The target, a carrier domain-containing protein from Streptosporangiaceae (possibly one domain of it): MGSVTTLTDQIREIWEEVLGISPIDDHDDVFDLGGHSLTITQIIVRMRKRLGVEVELDDFFDNPTIAGIVKLLGDD

The starting antibody Fv: VH: QVQLVQSGAEVKKPGASVKVSCKAFGYNFLKGVIHWVRQAPGQGLEWVGWISTIKGSPKYAQKFQGRVTMTRDTSISTAYMELSRLRSDDTAVYYCARPTENIKELGLAVWGQGTMVTVSS VL: DIQMTQSPSSVSASVGDRVTIACRASQDVSNYLNWYQQRPGKAPQLLIYAASSLHSGVPSRFSGSGSGTDFTLTINSLQPEDFATYYCQQDLGTPYTFGGGTKLEIK

Computed backbone of the complex, before any changes:
């Protein structure tokens, strides 16, 4: 069985590592979890490098949850 | 063990195309990005682009935009790089590479063996 | 594009020596800097990621330092297997450019 296979699961893993919080719910607001420009930049870089998806800092202001970012990137 | 295995050497004439394959073993192919890096004989390393294995979307260095196509087939855990309108200065070893599954490691830890592409008239 | 400049282009040294190799980025890349080793006829191998983090299995005689634009790879007490070409690479932004390489040769 593939444990961490979906785009959502892989994004959650990245957020959990960068923010130092687990578990993160798909509807938790990144800013409520203590996210700020430095930590969000780290998330963006890891998402690019691990997943090949490109998200900007402004996208987090508009879409501050895992579910919101996944919707922005197109569902898998 | 984690491994990338590439297709064999190719000899092509100018103007032709080449398609190099990179088959992944020993890890979840959907976890990661496959990079393509080339090295002309006696020269340094040059980044060509990547393919997102989960999304299937590529990113190319501007130098190759319009001549390179990167794709993948998740059913056989294989990435491809196709370079068209070949010229003699495309002669190089072409590598595929990826980070480890360790989320903390960001560099390219796993490399294929390389595919020599020779373009000669 | 971010240009990566390595120096020296080559260096001769003896087993047991300490060697430093410099890498400079044309703009601030924070700590998004990797080091690779390439032996003749072989694919590159990752040594250092994030400027100073040792890849799993890399001997502790290798270390990396720096941030921003100026980075250093240090090899303490050179071993025979360390004679190779070394490349830095920034991975802050695409294209993920490499330095021109530093060939480390036996004296």
């Amino acid at each position: 069985m593939g444990s961490v296979t979906t785009l959502t699961d892989q994004i959650r893993e990245i957020w959990e590592e960068v923010l130092g919080i687990s578990p993160i719910d798909d509807h938790d607001d990144v800013f409520d979890l203590g996210g700020h420009s430095l930590t969000i930049t780290q998330i963006i870089v890891r998402m690019r490098k691990r997943l090949g998806v490109e998200v900007e800092l402004d996208d987090f202001f508009d879409n501050p949850t895992i579910a919101g970012i996944v919707k922005l990137l197109g569902d898998d | 063990q984690v491994q990338l295995v590439q297709s064999g050497a190719e000899v092509k004439k100018p103007g032709a195309s080449v398609k190099v394959s990179c088959k992944a073993f020993g890890y979840n192919f959907l976890k990661g990005v496959i990079h393509w890096v080339r090295q002309a004989p006696g020269q340094g390393l040059e980044w060509v682009g990547w393919i997102s294995t989960i999304k299937g979307s590529p990113k190319y260095a501007q130098k190759f935009q319009g001549r390179v196509t990167m794709t993948r087939d998740t059913s056989i855990s294989t990435a491809y790089m196709e370079l068209s309108r070949l010229r003699s200065d495309d002669t190089a070893v072409y590598y595929c590479a990826r980070p480890t599954e360790n989320i903390k490691e960001l560099g390219l830890a796993v490399w294929g063996q390389g595919t020599m592409v020779t373009v000669s008239s | 594009d971010i240009q990566m400049t390595q120096s020296p282009s080559s260096v001769s040294a003896s087993v047991g020596d300490r060697v430093t190799i410099a890498c400079r980025a044309s703009q601030d890349v924070s700590n998004y800097l990797n080091w690779y080793q390439q032996r003749p006829g072989k694919a590159p191998q990752l040594l250092i990621y994030a400027a100073s983090s040792l890849h799993s299995g890399v001997p502790s005689r290798f270390s990396g330092s720096g941030s921003g634009t100026d980075f250093t790879l240090t090899i303490n007490s050179l071993q025979p297997e360390d004679f190779a070409t070394y490349y830095c690479q920034q991975d802050l932004g695409t294209p993920y450019t490499f330095g021109g390489g530093t060939k480390l040769e036996i004296k």

The site is largely helical, with a basic cluster (R46, R48, K49, R50), an acidic pair (E13, E17), and loops around T5 and G52. Binder residues carry HC or LC for heavy or light chain, numbered sequentially along each; unprefixed residues are the target's. All structures and outcomes here are predictions, with no measured affinities behind them.

## Candidate 1

What do HC V33->W and LC D91->E do to the starting design? They are predicted to be strongly deleterious. HC V33 rests against R50 and L51, while LC D91 forms a salt bridge with K49. The candidate cannot be placed reliably on the target, so neither swap can be singled out.

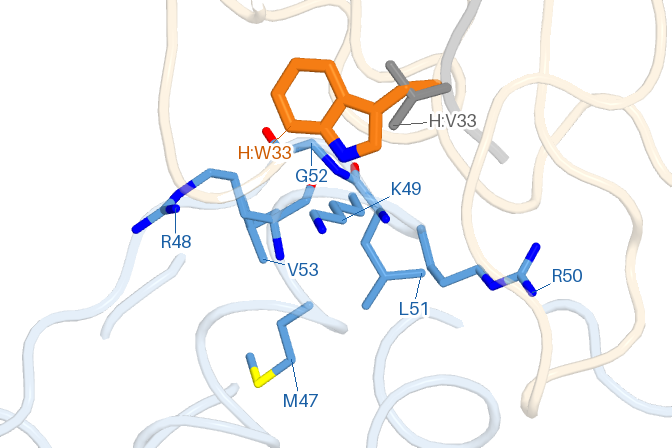
HC V33->W overlaid on the earlier pose near target R50 and L51, with the old side chain gray, the new one orange and target residues blue. Each close-up shows one of several predicted models, with close polar atoms joined by dashes; the description keeps to bonds found in a majority of the models.

## Candidate 2

How about HC E105->L with HC L106->F in CDR-H3? This pair underperforms badly in silico. Originally, the HC E105 backbone hydrogen-bonds to R50 and HC L106 touches K49. Removing an acid and adding bulk may suit this basic patch poorly, but there is no trustworthy pose to check.

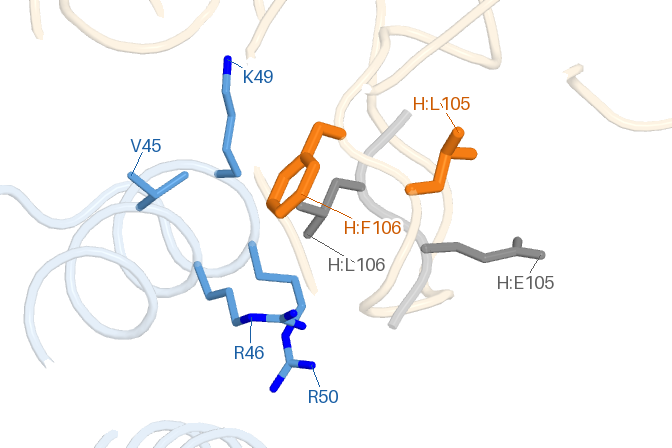
HC E105->L and HC L106->F with target V45, R46, K49 and R50.

## Candidate 3

What does LC Y32->E do in CDR-L1? It is expected to help, and the candidate becomes the running best. The tyrosine leans on V45, whereas the glutamate forms a salt bridge with K49, and HC K55 also gains contact with V53. Charge pairing appears to be worth more here than the ring's packing.

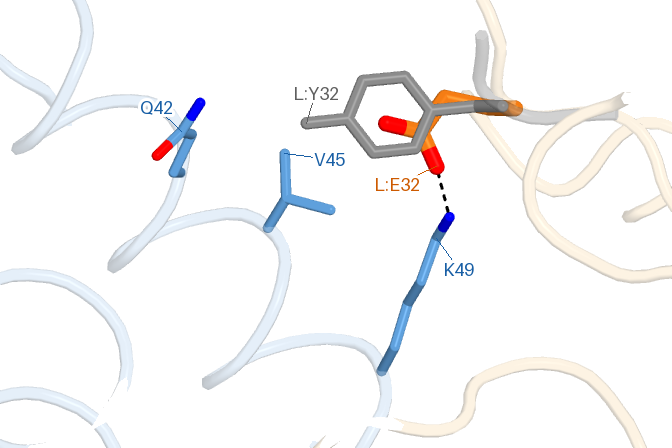
LC Y32->E with target Q42, V45 and K49.

## Candidate 4

How do HC S52->R and HC P99->W fare together? They are predicted to be very harmful. The arginine hydrogen-bonds to the G52 backbone as well as that of L51, and the tryptophan engages K49 and R50, which proline only grazes. However, HC I54 loses L7, and HC K55 loses V53 and L73, suggesting that the added bulk unsettles CDR-H2.

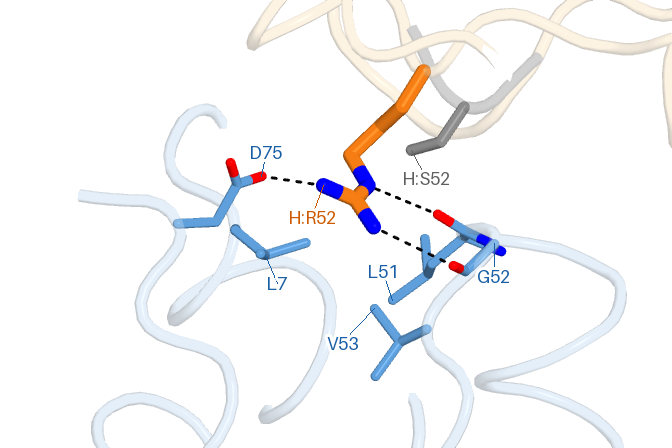
HC S52->R with target L7, L51, G52 and V53.

## Candidate 5

What about HC I54->V and HC K55->F in CDR-H2? The pair is expected to hurt. Shortening the isoleucine gives up packing against T6 and L7. The phenylalanine reaches L7, V53 and L73, but cannot make lysine's hydrogen bond to the L73 backbone. Either loss could matter.

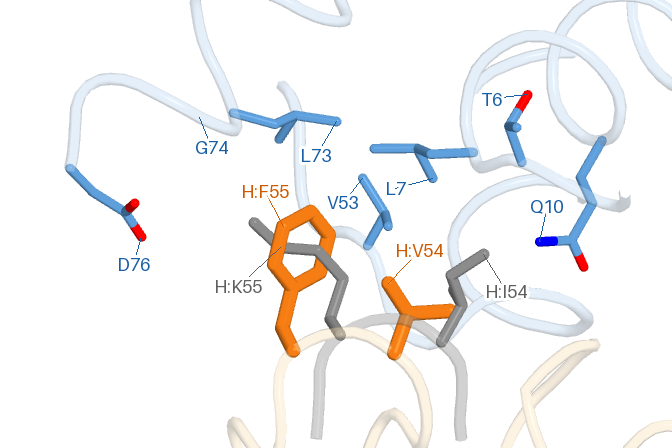
HC I54->V and HC K55->F with target T6, L7, V53 and L73.

## Candidate 6

What happens with HC I103->P in CDR-H3? It underperforms the running best in silico. Isoleucine lies against I14, E17 and R50, with a backbone hydrogen bond to R46. The compact, rigid proline touches only E13, and a new bond from the HC E101 backbone to R50 apparently fails to compensate.

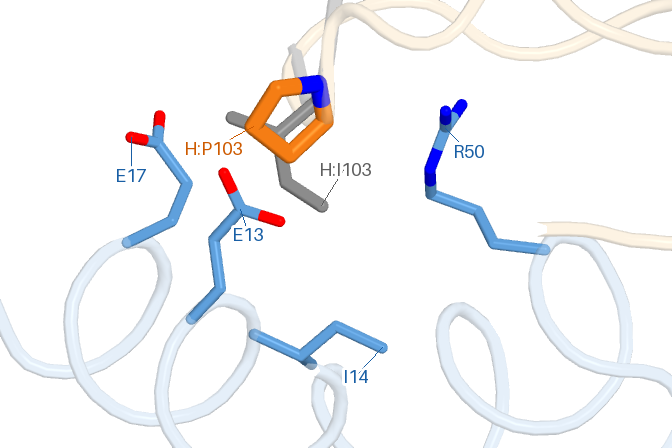
HC I103->P with target E13, I14, E17 and R50.

## Candidate 7

How does HC L30->I fare in CDR-H1? It is predicted to be neutral, so leucine stays. The hydrogen bond to Q10 survives, probably because it uses the binder's backbone, and added packing against T5 brings no clear advantage.

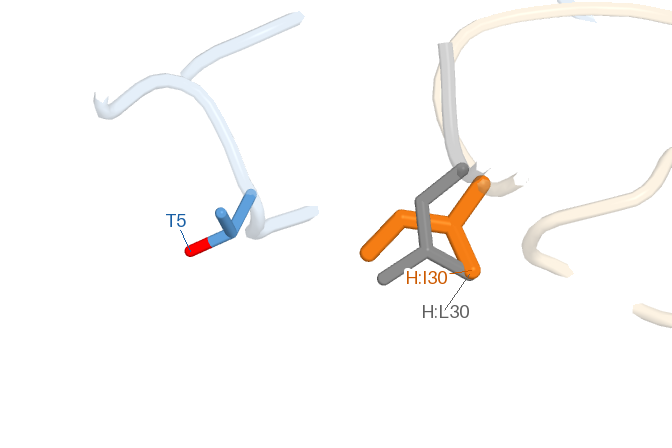
HC L30->I with target T5.

## Candidate 8

And HC K31->N, next door? This swap is predicted to be deleterious. Lysine lies along T5 and Q10, while the shorter asparagine offers just a hydrogen bond to Q10. The packing of lysine's long carbon chain may be what counts.

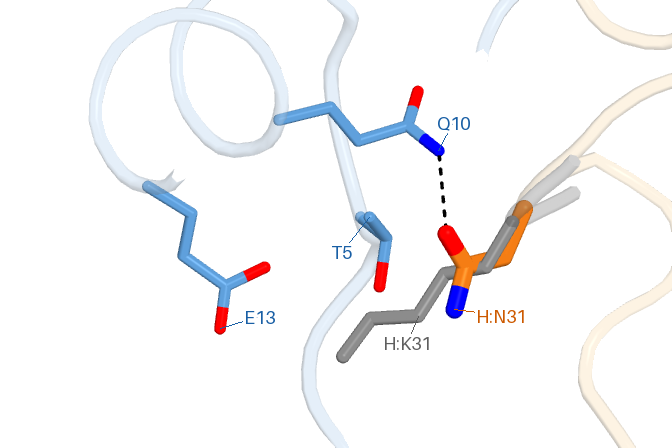
HC K31->N with target T5, Q10 and E13.

## Candidate 9

What does HC P99->L do in CDR-H3? It is predicted to be beneficial and joins LC E32 in the running best. Proline hardly reaches K49 or R50, but leucine settles against R50. It plausibly fills spare room beside the arginine, and releasing proline's backbone constraint may also contribute.

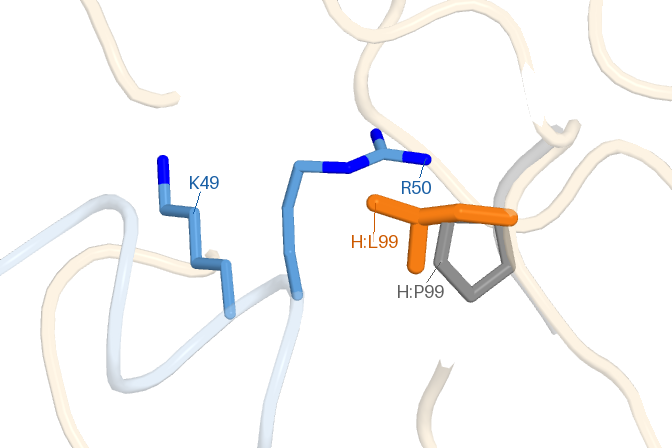
HC P99->L with target K49 and R50.

## Candidate 10

What does HC S52->R do alone? It is predicted to be harmless, though no improvement, and is not kept. Arginine again bonds to the L51 and G52 backbones, while its neighbours lose L7 and V53. Gains and losses seem to cancel. This casts suspicion on HC W99 in candidate 4, although that swap is not isolated.

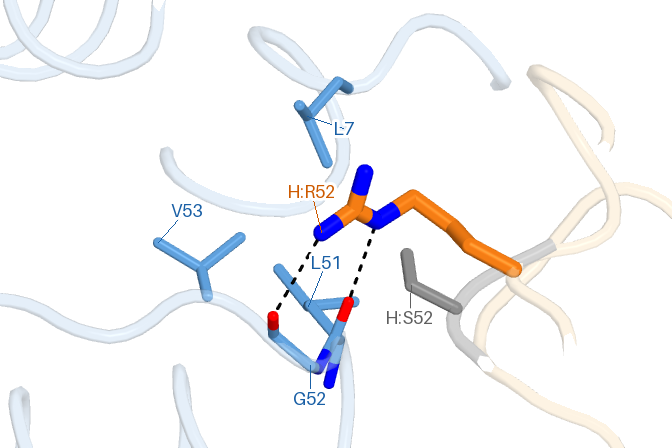
HC S52->R beside target L7, L51, G52 and V53.

## Candidate 11

How about LC L92->Q in CDR-L3? It matches the running best in silico, and leucine remains. Both residues hydrogen-bond to R48 through their backbone, which may explain why the polar replacement changes little.

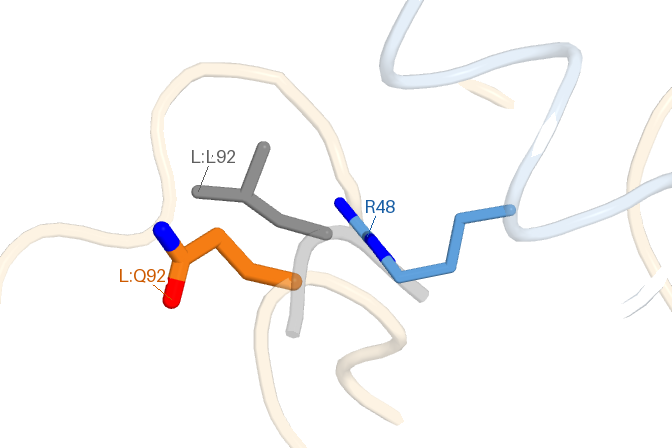
LC L92->Q with target R48.

## Candidate 12

What follows from HC K31->H with HC I103->Y? They are expected to hurt badly. Histidine keeps contact with Q10 and trades V4 for T5. Tyrosine holds R50 but gives up isoleucine's packing against E13 and E17. Hydrogen bonds from HC N28 to T5 and HC T100 to R50 also disappear, so the damage could come from either loop.

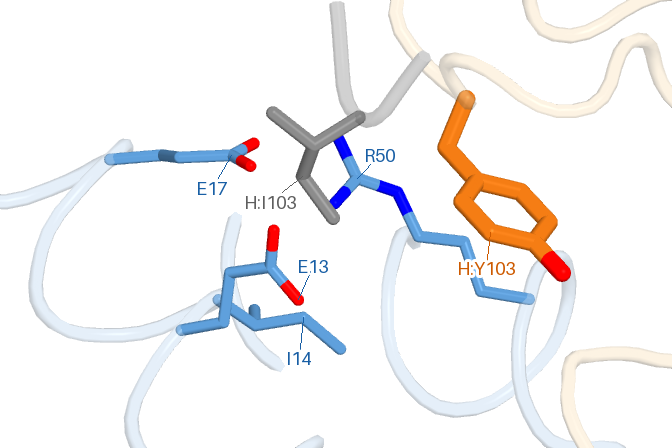
HC I103->Y with target E13, I14, E17 and R50.

## Candidate 13

How do HC L106->E and LC L92->D fare? Together they outperform the running best in silico, and both are carried forward. HC L106 only brushes the basic cluster, whereas glutamate forms salt bridges with R46 and K49. LC D92 keeps the backbone bond to R48. The new charge pairs are a plausible explanation, but the swaps' separate contributions are unknown.

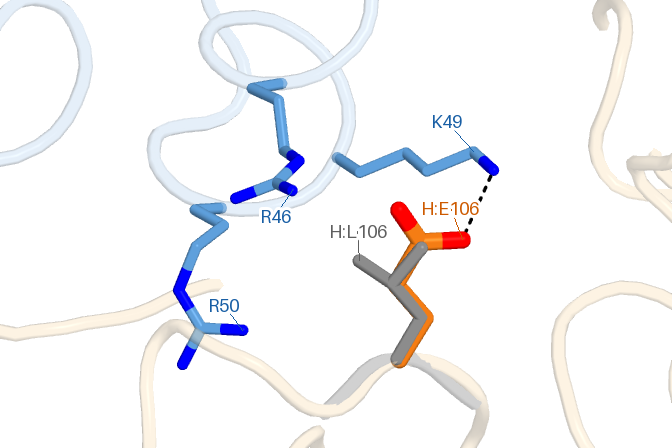
HC L106->E with target R46, K49 and R50.

## Candidate 14

What does HC V33->W do by itself? It is predicted to be severely harmful. Valine sits against L51, and with tryptophan no dependable pose emerges. The large ring probably lacks room, which could also account for candidate 1 and leaves the effect of LC D91->E unresolved.

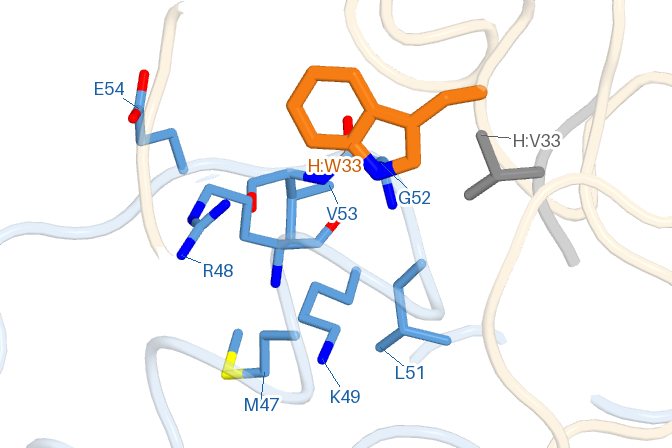
HC V33->W with target K49, L51, G52 and V53.

## Candidate 15

What about HC L30->F with HC E101->R? The combination underperforms by a wide margin in silico. Leucine touches T5 and bonds to Q10, while phenylalanine makes no consistent contact. HC N28 also loses T5, and HC I54 loses L7. HC position 101 only skims R50 either way, though a positive charge there could repel it. Either swap may be responsible.

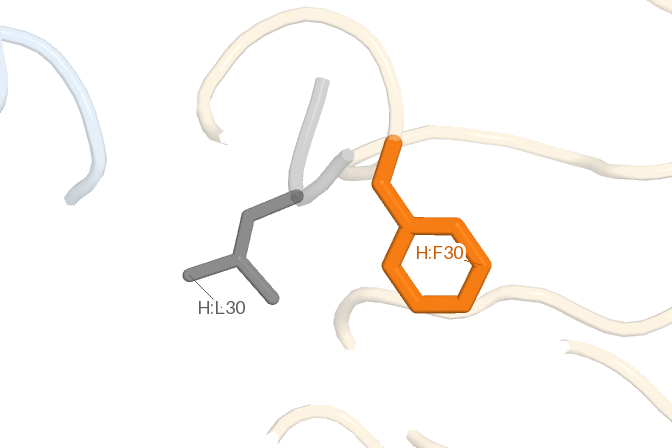
HC L30->F, with the old binder overlaid on the new pose.

## The overall best

The best design carries LC Y32->E, HC P99->L, HC L106->E and LC L92->D, and far outperforms the start in silico, with a confidently modelled interface.

Its sequence: VH: QVQLVQSGAEVKKPGASVKVSCKAFGYNFLKGVIHWVRQAPGQGLEWVGWISTIKGSPKYAQKFQGRVTMTRDTSISTAYMELSRLRSDDTAVYYCARLTENIKEEGLAVWGQGTMVTVSS VL: DIQMTQSPSSVSASVGDRVTIACRASQDVSNELNWYQQRPGKAPQLLIYAASSLHSGVPSRFSGSGSGTDFTLTINSLQPEDFATYYCQQDDGTPYTFGGGTKLEIK

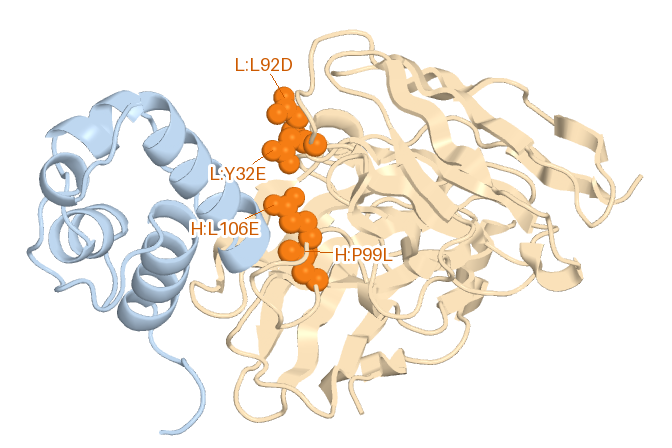
The final complex, with the target pale blue, the binder pale orange and side chains changed from the start as orange spheres.

## What this target wants

The predictions favor acidic side chains facing the basic cluster. LC E32, LC D91 and HC E106 all pair with K49, and HC E106 also reaches R46. Elsewhere the charges reverse, with HC K59 meeting E54 and HC K104 meeting E17.

For packing, they favor modest aliphatic side chains: HC V33 against L51, HC L99 against R50, HC I54 against T6 and L7, and HC I103 across E13, I14 and E17. HC position 30 accepts leucine or isoleucine, and HC position 31 prefers lysine to asparagine. Backbone hydrogen bonds tie HC T100 and HC E105 to R50, and LC position 92 holds R48 the same way with leucine, glutamine or aspartate.

The clearest things to avoid are tryptophan at HC position 33 and proline at HC position 103. More broadly, every candidate that introduces an aromatic ring is predicted to be harmful, although most include a second swap that may share the blame.